User: The target is ribonuclease P protein component from Candidatus Giovannonibacteria: MLPSKFRLKGAQKPLIFQRARTYASKLFLLRLGQLSPGEESKFAFVVGSKKVKKAVVRNKIKRRAREIIRKKLPFIKKGNFAIFIFTADCAKATFKDMEGEICAALEKAKLV

The starting nanobody is: QVQLVESGGGSVQAGGSLRLSCVASGDTRNINEAGWFRQAPGKEREGVAALIVSVDIAYYADSVKGRFTVSLDNAKNTVYLQMNSLKPEDTALYYCAAVTIRVRIGGPAKQNMYWGQGTQVTVSA

This is the structural model for those sequences.
Amino acid sequence: MLPSKFRLKGAQKPLIFQRARTYASKLFLLRLGQLSPGEESKFAFVVGSKKVKKAVVRNKIKRRAREIIRKKLPFIKKGNFAIFIFTADCAKATFKDMEGEICAALEKAKLV
Amino acid sequence: QVQLVESGGGSVQAGGSLRLSCVASGDTRNINEAGWFRQAPGKEREGVAALIVSVDIAYYADSVKGRFTVSLDNAKNTVYLQMNSLKPEDTALYYCAAVTIRVRIGGPAKQNMYWGQGTQVTVSA
Repeated sequence: MLPSKFRLKGAQKPLIFQRARTYASKLFLLRLGQLSPGEESKFAFVVGSKKVKKAVVRNKIKRRAREIIRKKLPFIKKGNFAIFIFTADCAKATFKDMEGEICAALEKAKLV
Repeated sequence: QVQLVESGGGSVQAGGSLRLSCVASGDTRNINEAGWFRQAPGKEREGVAALIVSVDIAYYADSVKGRFTVSLDNAKNTVYLQMNSLKPEDTALYYCAAVTIRVRIGGPAKQNMYWGQGTQVTVSA
């Protein structure tokens, strides 16, 4: 899975608390901001329980997203944080759909 | 454009409770986050609690976890901060804040941040 050094703390997740820009995808909003230039990039994956009610589905979305990011870690620039806020549509998405959308977002945000 | 008006501040003894309200008006349809900041005299403004509206998940500063609760009443466009077990160090001017996000799929979103004028909370020993 994704090691803890690449995980963003809870208090850092809201956009309101930090400077970040947002990119939109069919499956998520991506919040992007800067950490120290030499610091490892950090990631968070958020799925709301009101729109995705089953915990097994929420955990599946998060697990898939972590795996996709883990595979891309060698190519991701340091010094950034990225927060994925998934929509309910992600519950119906295939792994391939999620991978395509996440990778496209990383490229457009110039994280890779 | 969004306007935010706080209320519910006041003076209370340590151990007491207060509930702050923040009524949002104007173009509230695109509010994606709402929350509370505070600023004590001589200190920098700090985040206290925030709600990511789209997923209904609340986040708190470590100093207030377990004592403060942020919530939203969508019907009234009102964000609340319930403050329990208040301490003198909670004394500050409390500000409501909101972030609007307008999205286009496949591109960057337009973000704006709005602030209220603040409501004073004073906790005496």

Where do they meet?

Advisor: The nanobody's CDR3 loop follows the target strand from Arg21 to Ala24. CDR2 and nearby residues cover target Pro14, Phe17, Val46 and Ile85, with Arg31 and Lys50 offering positive charges. Numbering is sequential along each chain. All structures and binding effects here are computed, not measured.

User: How would binding shift with Glu33Asn+Ile57Val+Gly107His+Pro108Glu?

Advisor: It is predicted to strengthen, making this the incumbent. Binder residue 33 trades its salt bridge to target Arg31 for a hydrogen bond and contact with Phe17. Glu108 leaves target Tyr23 and pairs with Arg21, plausibly a useful charge match. Val57 keeps target Val46 but loses Gly48, while His107 preserves the backbone bond to target Ala24. No single swap can take the credit.

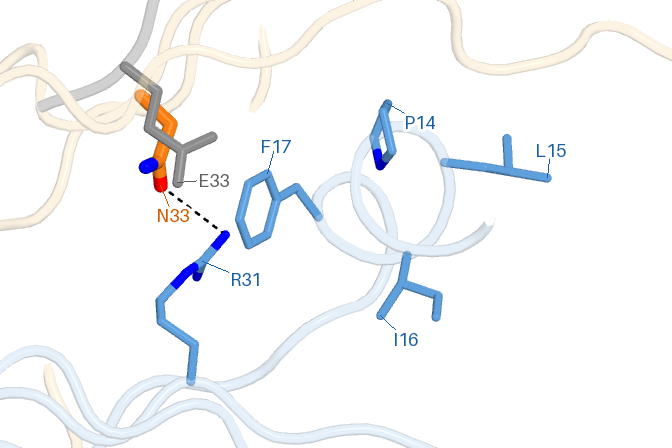
Glu33Asn near target Phe17 and Arg31, with the old side chain gray, the new one orange and target residues blue. These views use one predicted model apiece and draw its polar contacts as dashes; a bond that most other predictions lack is treated as absent in the text.

User: Would dropping Gly106Asp+Ala109Gly+Met113Val from the panel mean missing a better binder?

Advisor: No, predicted binding is about the same, so the incumbent stays. Backbone bonds to target Ala24 and Thr22 persist. Val113 meets target Phe17 more fully, perhaps offsetting Asp106's proximity to the like-charged target Glu101.

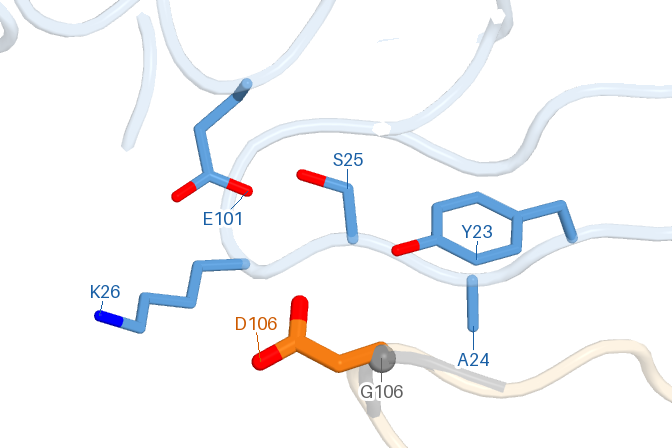
Gly106Asp near target Ala24 and Glu101.

User: Characterise the outcome of Ala50Asp+Ile52Asn+Ser54Gly.

Advisor: Impaired binding is predicted. Asp50 bonds to the backbone of target Leu15 and Ile16, but puts a charge among hydrophobic side chains. Asn52 gives up isoleucine's packing against target Val46 and Ile85, and position 54 remains peripheral. This patch probably prefers nonpolar partners.

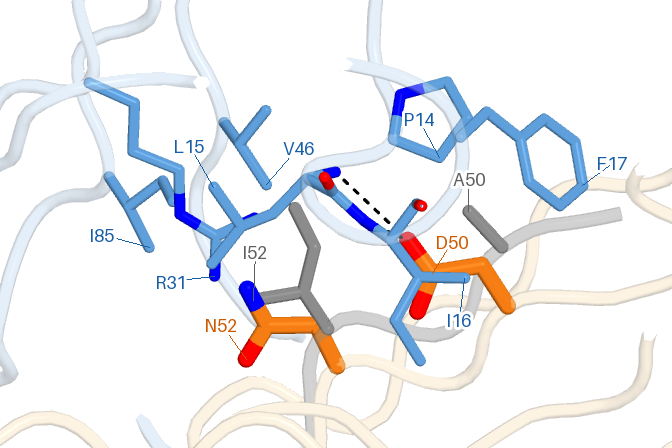
Ala50Asp+Ile52Asn with target Ile16, Phe17, Val46 and Ile85.

User: Would replacing the incumbent with Val55Ala+Ile101Phe+Gly106Arg improve our hit?

Advisor: No, it is a predicted setback. Phe101 adds target Leu29, and Arg106 forms a salt bridge with target Glu101. However, Ala55 only grazes target Gly48 and Ile85, which valine covers, and that loss may outweigh the gains.

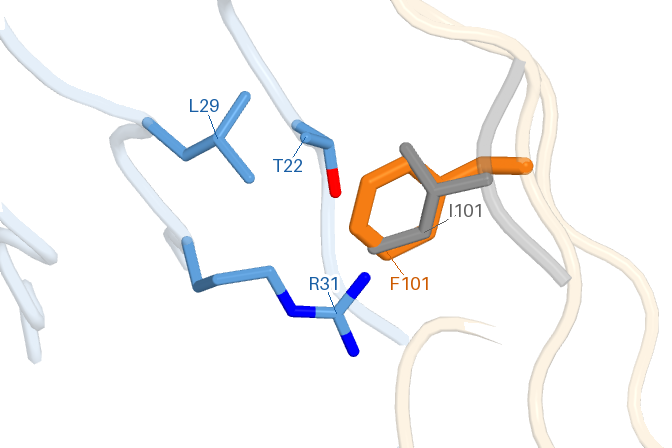
Ile101Phe with target Thr22, Leu29 and Arg31.

User: Which direction does binding move with Ile52Val+Ile101Leu+Val103Ile+Ile105Asp?

Advisor: Downward, in the predictions. Val52 loses target Val46, Leu101 loses target Arg31, and Asp105 loses target Ser25. Ile103 shifts from target Ala24 to Leu29. Thinner packing is the likely cost.

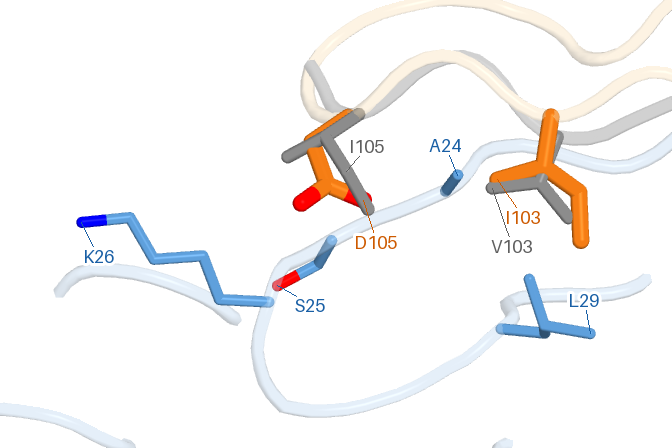
Ile105Asp+Val103Ile with target Ala24, Ser25, Lys26 and Leu29.

User: Asn32Phe+Ser54Asn+Ile105Met+Gln111Leu: good idea or bad for binding?

Advisor: Bad; predicted binding drops sharply, and the complex cannot be modelled reliably. Leucine cannot reproduce Gln111's side-chain hydrogen bonds around target Thr22 and Arg31, which suggests a cause without establishing one.

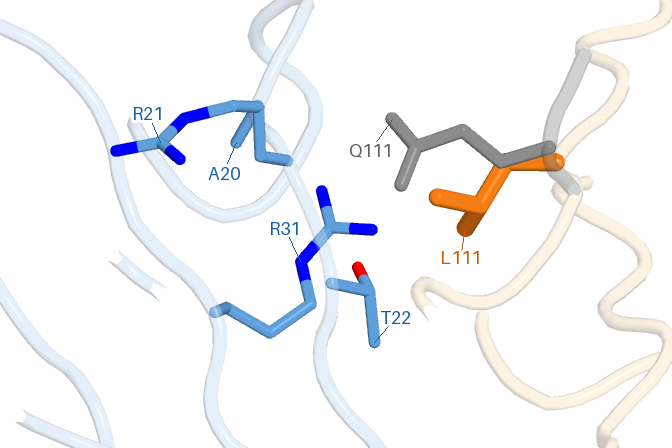
Gln111Leu with target Ala20, Thr22 and Arg31.

User: What would happen to binding with Ile52Phe+Gly106Asp+Met113Leu?

Advisor: It would probably strengthen, and this becomes the incumbent. Phe52 gives up target Val46 but spreads across Lys13, Ile16, Ile83 and Ile85, a surface seemingly suited to a broad ring. Leu113 settles against target Phe17. Asp106 adds a hydrogen bond involving backbone to target Tyr23, though it sits near target Glu101.

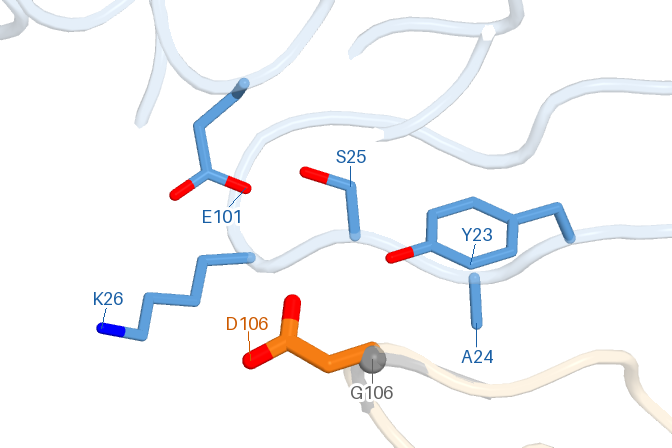
Gly106Asp with target Tyr23, Ala24 and Glu101.

User: If I skip Phe52Ile+Asp106Gly+Leu113Asn, do I miss a better binder?

Advisor: No, predicted binding declines. Ile52 regains target Val46 but loses Lys13 and Ile83, and Gly106 loses the bond to target Tyr23. Asn113 trades packing against target Phe17 for bonds to the backbone there, apparently without making up the difference.

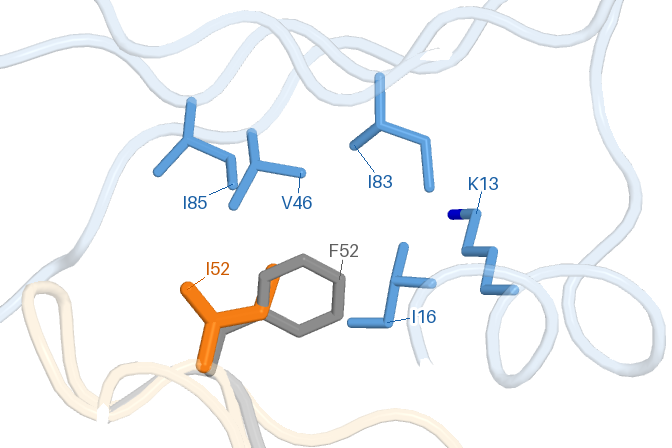
Phe52Ile with target Lys13, Ile16, Val46, Ile83 and Ile85.

User: How would you describe the effect of Val57Ile+Arg104Leu+Leu113Tyr?

Advisor: Severely impaired binding is predicted. Tyr113 gains hydrogen bonds to target Gln18, Ala20 and Arg31. Yet Ile57 moves from target Val46 to Gly48, Leu104 finds no lasting partner, and binder Ile105 leaves target Ser25 and Lys26. The loop may be disturbed, but the contacts hardly explain so large a fall.

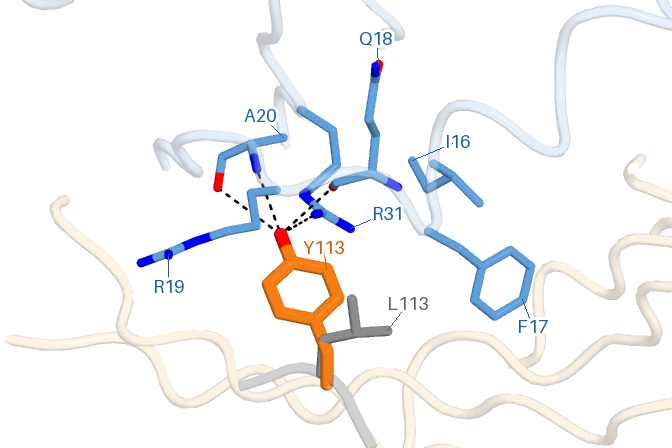
Leu113Tyr with target Phe17, Gln18, Ala20 and Arg31.

User: Would Phe52Ile+Arg104Lys+Asp106Gly improve on the incumbent?

Advisor: No, the predictions show a setback. Lys104, like arginine, only brushes target Ala24. The likelier costs are Ile52 retaining just target Ile85 and Gly106 losing the bond to target Tyr23.

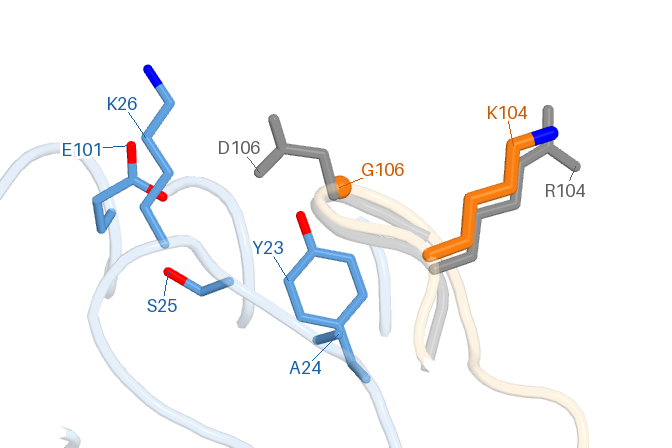
Asp106Gly+Arg104Lys with target Tyr23, Ala24 and Glu101.

User: Which way does Phe52Ile+Asp106Gly+His107Ser+Gln111Glu move binding?

Advisor: Steeply downward, by prediction. Position 52 again covers less, while Ser107 keeps the backbone bond to target Ala24. Glu111 gains a salt bridge to target Arg31 but loses the bond to Ala20's backbone, and binder Asn33 no longer bonds to that arginine.

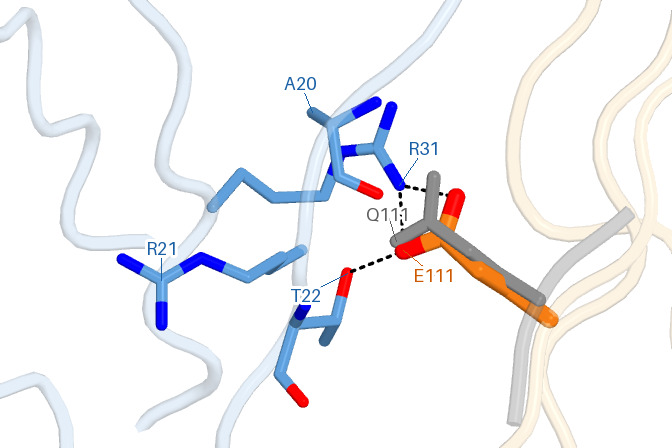
Gln111Glu with target Ala20, Thr22 and Arg31.

User: Is Asn33Arg+Tyr59Lys+Ala97Val a good idea or a bad one?

Advisor: Bad; expected affinity falls greatly, and no dependable binding arrangement emerges. In the incumbent, Asn33 touches target Arg31 and Tyr59 touches target Lys13, so new positive charges could be repelled. Val97 might also crowd target Phe17.

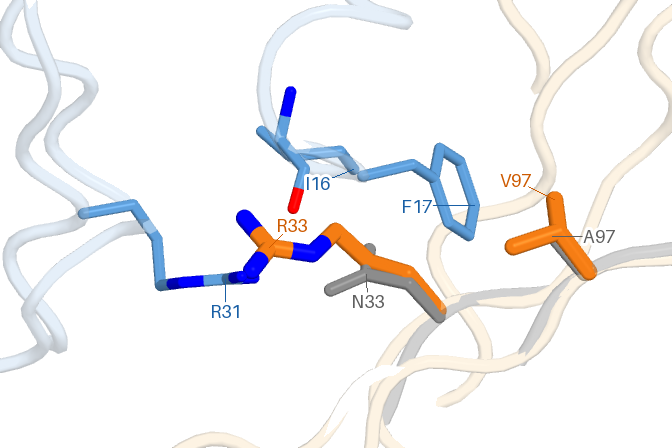
Asn33Arg+Ala97Val laid onto the earlier design's pose, with target Ile16, Phe17 and Arg31.

User: How would binding respond to Phe52Ile+Asp106Gly+His107Ser?

Advisor: It would likely weaken. Bonds to target Tyr23 and Ala24 survive, but Ile52 keeps only target Ile85, pointing toward the lost ring. The same swaps plus Gln111Glu fare much worse against the incumbent, so that glutamate appears costly despite its salt bridge, perhaps because it cannot donate hydrogen bonds as glutamine does.

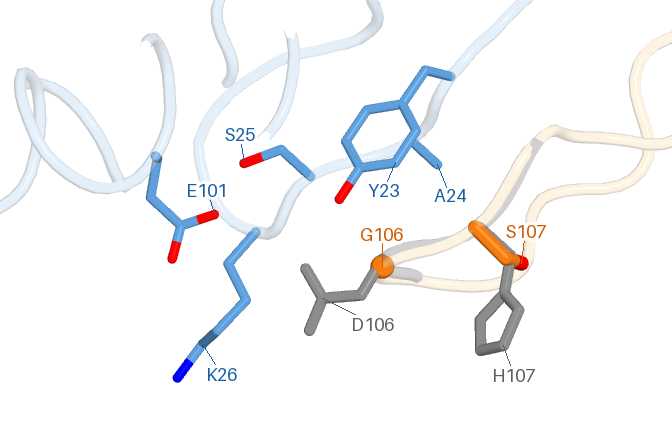
Asp106Gly+His107Ser with target Tyr23, Ala24 and Glu101.

User: Would leaving out Phe52Trp+Tyr59Phe+Ala97Gly+Asp106Tyr cost me a better binder?

Advisor: No, predicted binding declines markedly. Trp52, though larger, loses target Lys13 and Ile85. Phe59 loses target Gly10, and Gly97 scarcely reaches target Phe17. Tyr106 lies against target Ser25 and Lys26 but forfeits the bonds to Tyr23 and Ala24. Any of these could contribute.

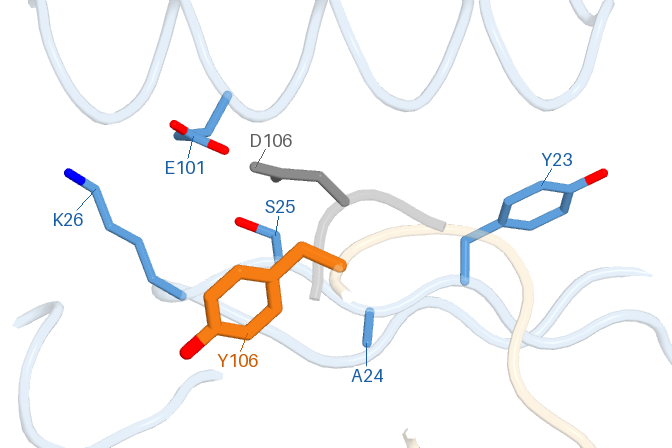
Asp106Tyr with target Tyr23, Ala24, Ser25 and Lys26.

User: Characterise binding with Gly35Asp+Val99Asn+Ile105Asp+Asp106Tyr.

Advisor: It is predicted to be heavily impaired, and the nanobody shifts position. Asp35 pairs with target Arg19, Tyr106 bonds to target Glu101, and Asp105 takes over the backbone bond to target Ala24. Binder Asn99 and Asn33 both lose target Phe17, and the new polar contacts seem a poor substitute.

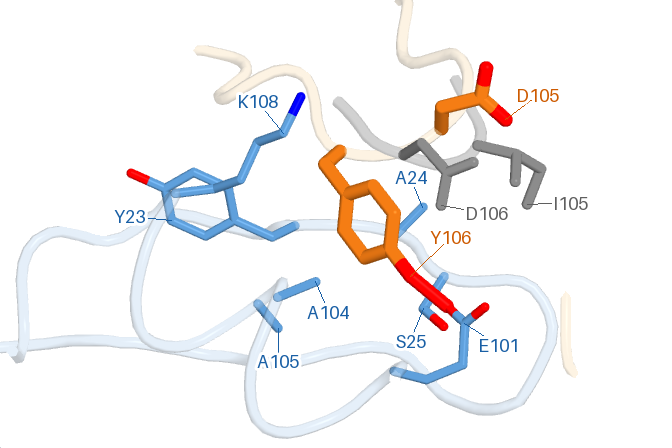
Asp106Tyr+Ile105Asp with target Ala24, Ser25, Glu101 and Lys108.

User: Would switching to Asn32Tyr+Ala97Asn+Ala109Leu improve our hit?

Advisor: No, it is a major predicted setback, with no trustworthy model of the complex. The incumbent's Ala97 and Ala109 sit against target Phe17 and Thr22 respectively, where larger residues may not fit. Position 32 is barely involved, though both variants with a ring there fare badly.

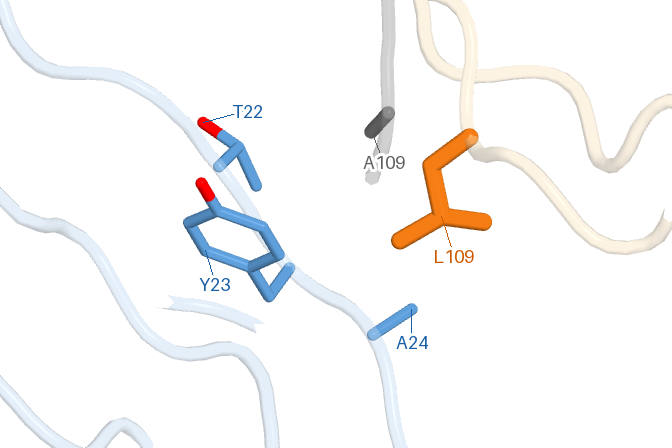
Ala109Leu with target Thr22, Tyr23 and Ala24.

User: Where does Ala50Gly+Ser54Thr+Ile101Met+Leu113Ser take binding?

Advisor: Nowhere; the prediction stays about flat, and the incumbent remains. Met101 preserves contact with target Thr22 and Arg31, and Thr54 stays peripheral. Gly50 loses target Pro14, but binder Tyr59 picks it up. Ser113 replaces packing with a bond to target Phe17's backbone, so hydrophobicity there seems optional.

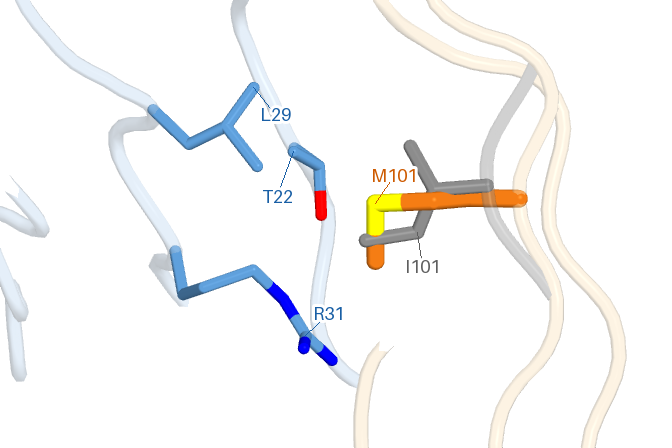
Ile101Met with target Thr22, Leu29 and Arg31.

User: Ala34Tyr+Ala109Gly+Leu113Val: good or bad for binding?

Advisor: Good; predicted affinity rises, and these swaps are kept. Gly109 trades side-chain contact with target Thr22 for further hydrogen bonding. Val113 stays against target Phe17, which Tyr34, like alanine, only skims. Gly109 and Val113 also appear in an earlier neutral step, so the contacts leave the source of the gain unclear.

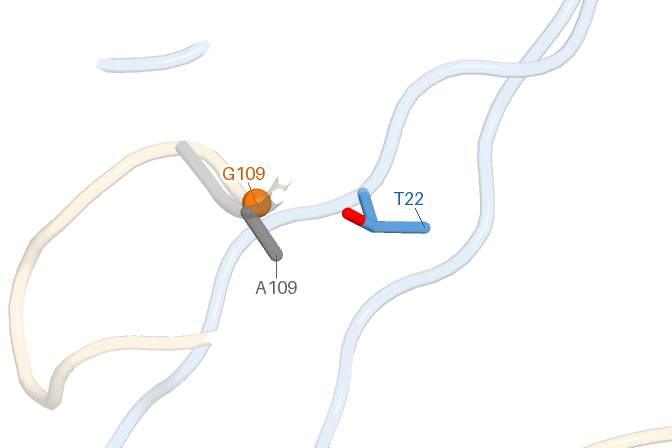
Ala109Gly with target Thr22.

User: Which design is best overall?

Advisor: This incumbent, predicted to bind far better than the start, with a confidently modelled interface: QVQLVESGGGSVQAGGSLRLSCVASGDTRNINNYGWFRQAPGKEREGVAALFVSVDVAYYADSVKGRFTVSLDNAKNTVYLQMNSLKPEDTALYYCAAVTIRVRIDHEGKQNVYWGQGTQVTVSA

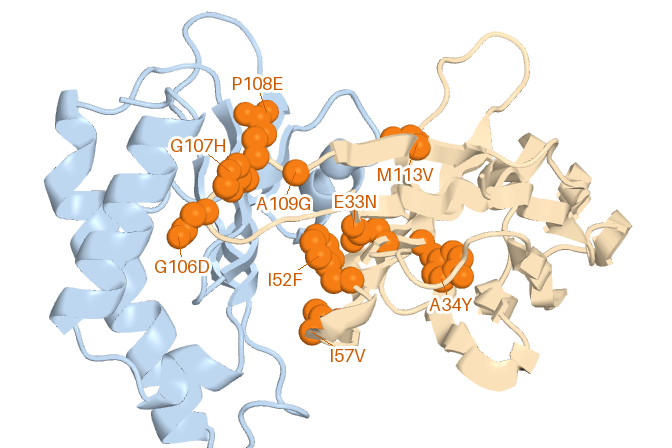
The final complex, with the target pale blue, the binder pale orange and side chains that differ from the start as orange spheres.

User: What does this target want from a binder?

Advisor: The predictions favor hydrophobic coverage beside a hydrogen-bonded strand. Binder Phe52 spans target Ile16, Ile83 and Ile85, supported by Val55, Val57 and Tyr59. Binder Phe37, Ala97, Val99 and Val113 surround target Phe17, while nonpolar residues at binder 101, 103 and 105 line the strand and its following loop.

Binder 106, 107 and 109 pair their backbones with target Ala24 and Thr22, with 109 best kept small. Neutral amides at binder 33 and 111 suit target Arg31, while binder Asp56 and Glu108 complement target Lys50 and Arg21.

The predictions disfavor Glu111 most clearly. With less certainty, since swaps come in groups, they argue against charge at binder 50, shrinking or enlarging Phe52, aspartate at 105, bulk at 97 or 106, and positive residues at 33 or 59. An extra salt bridge is no guarantee of better predicted binding, particularly when packing or existing hydrogen bonds are lost.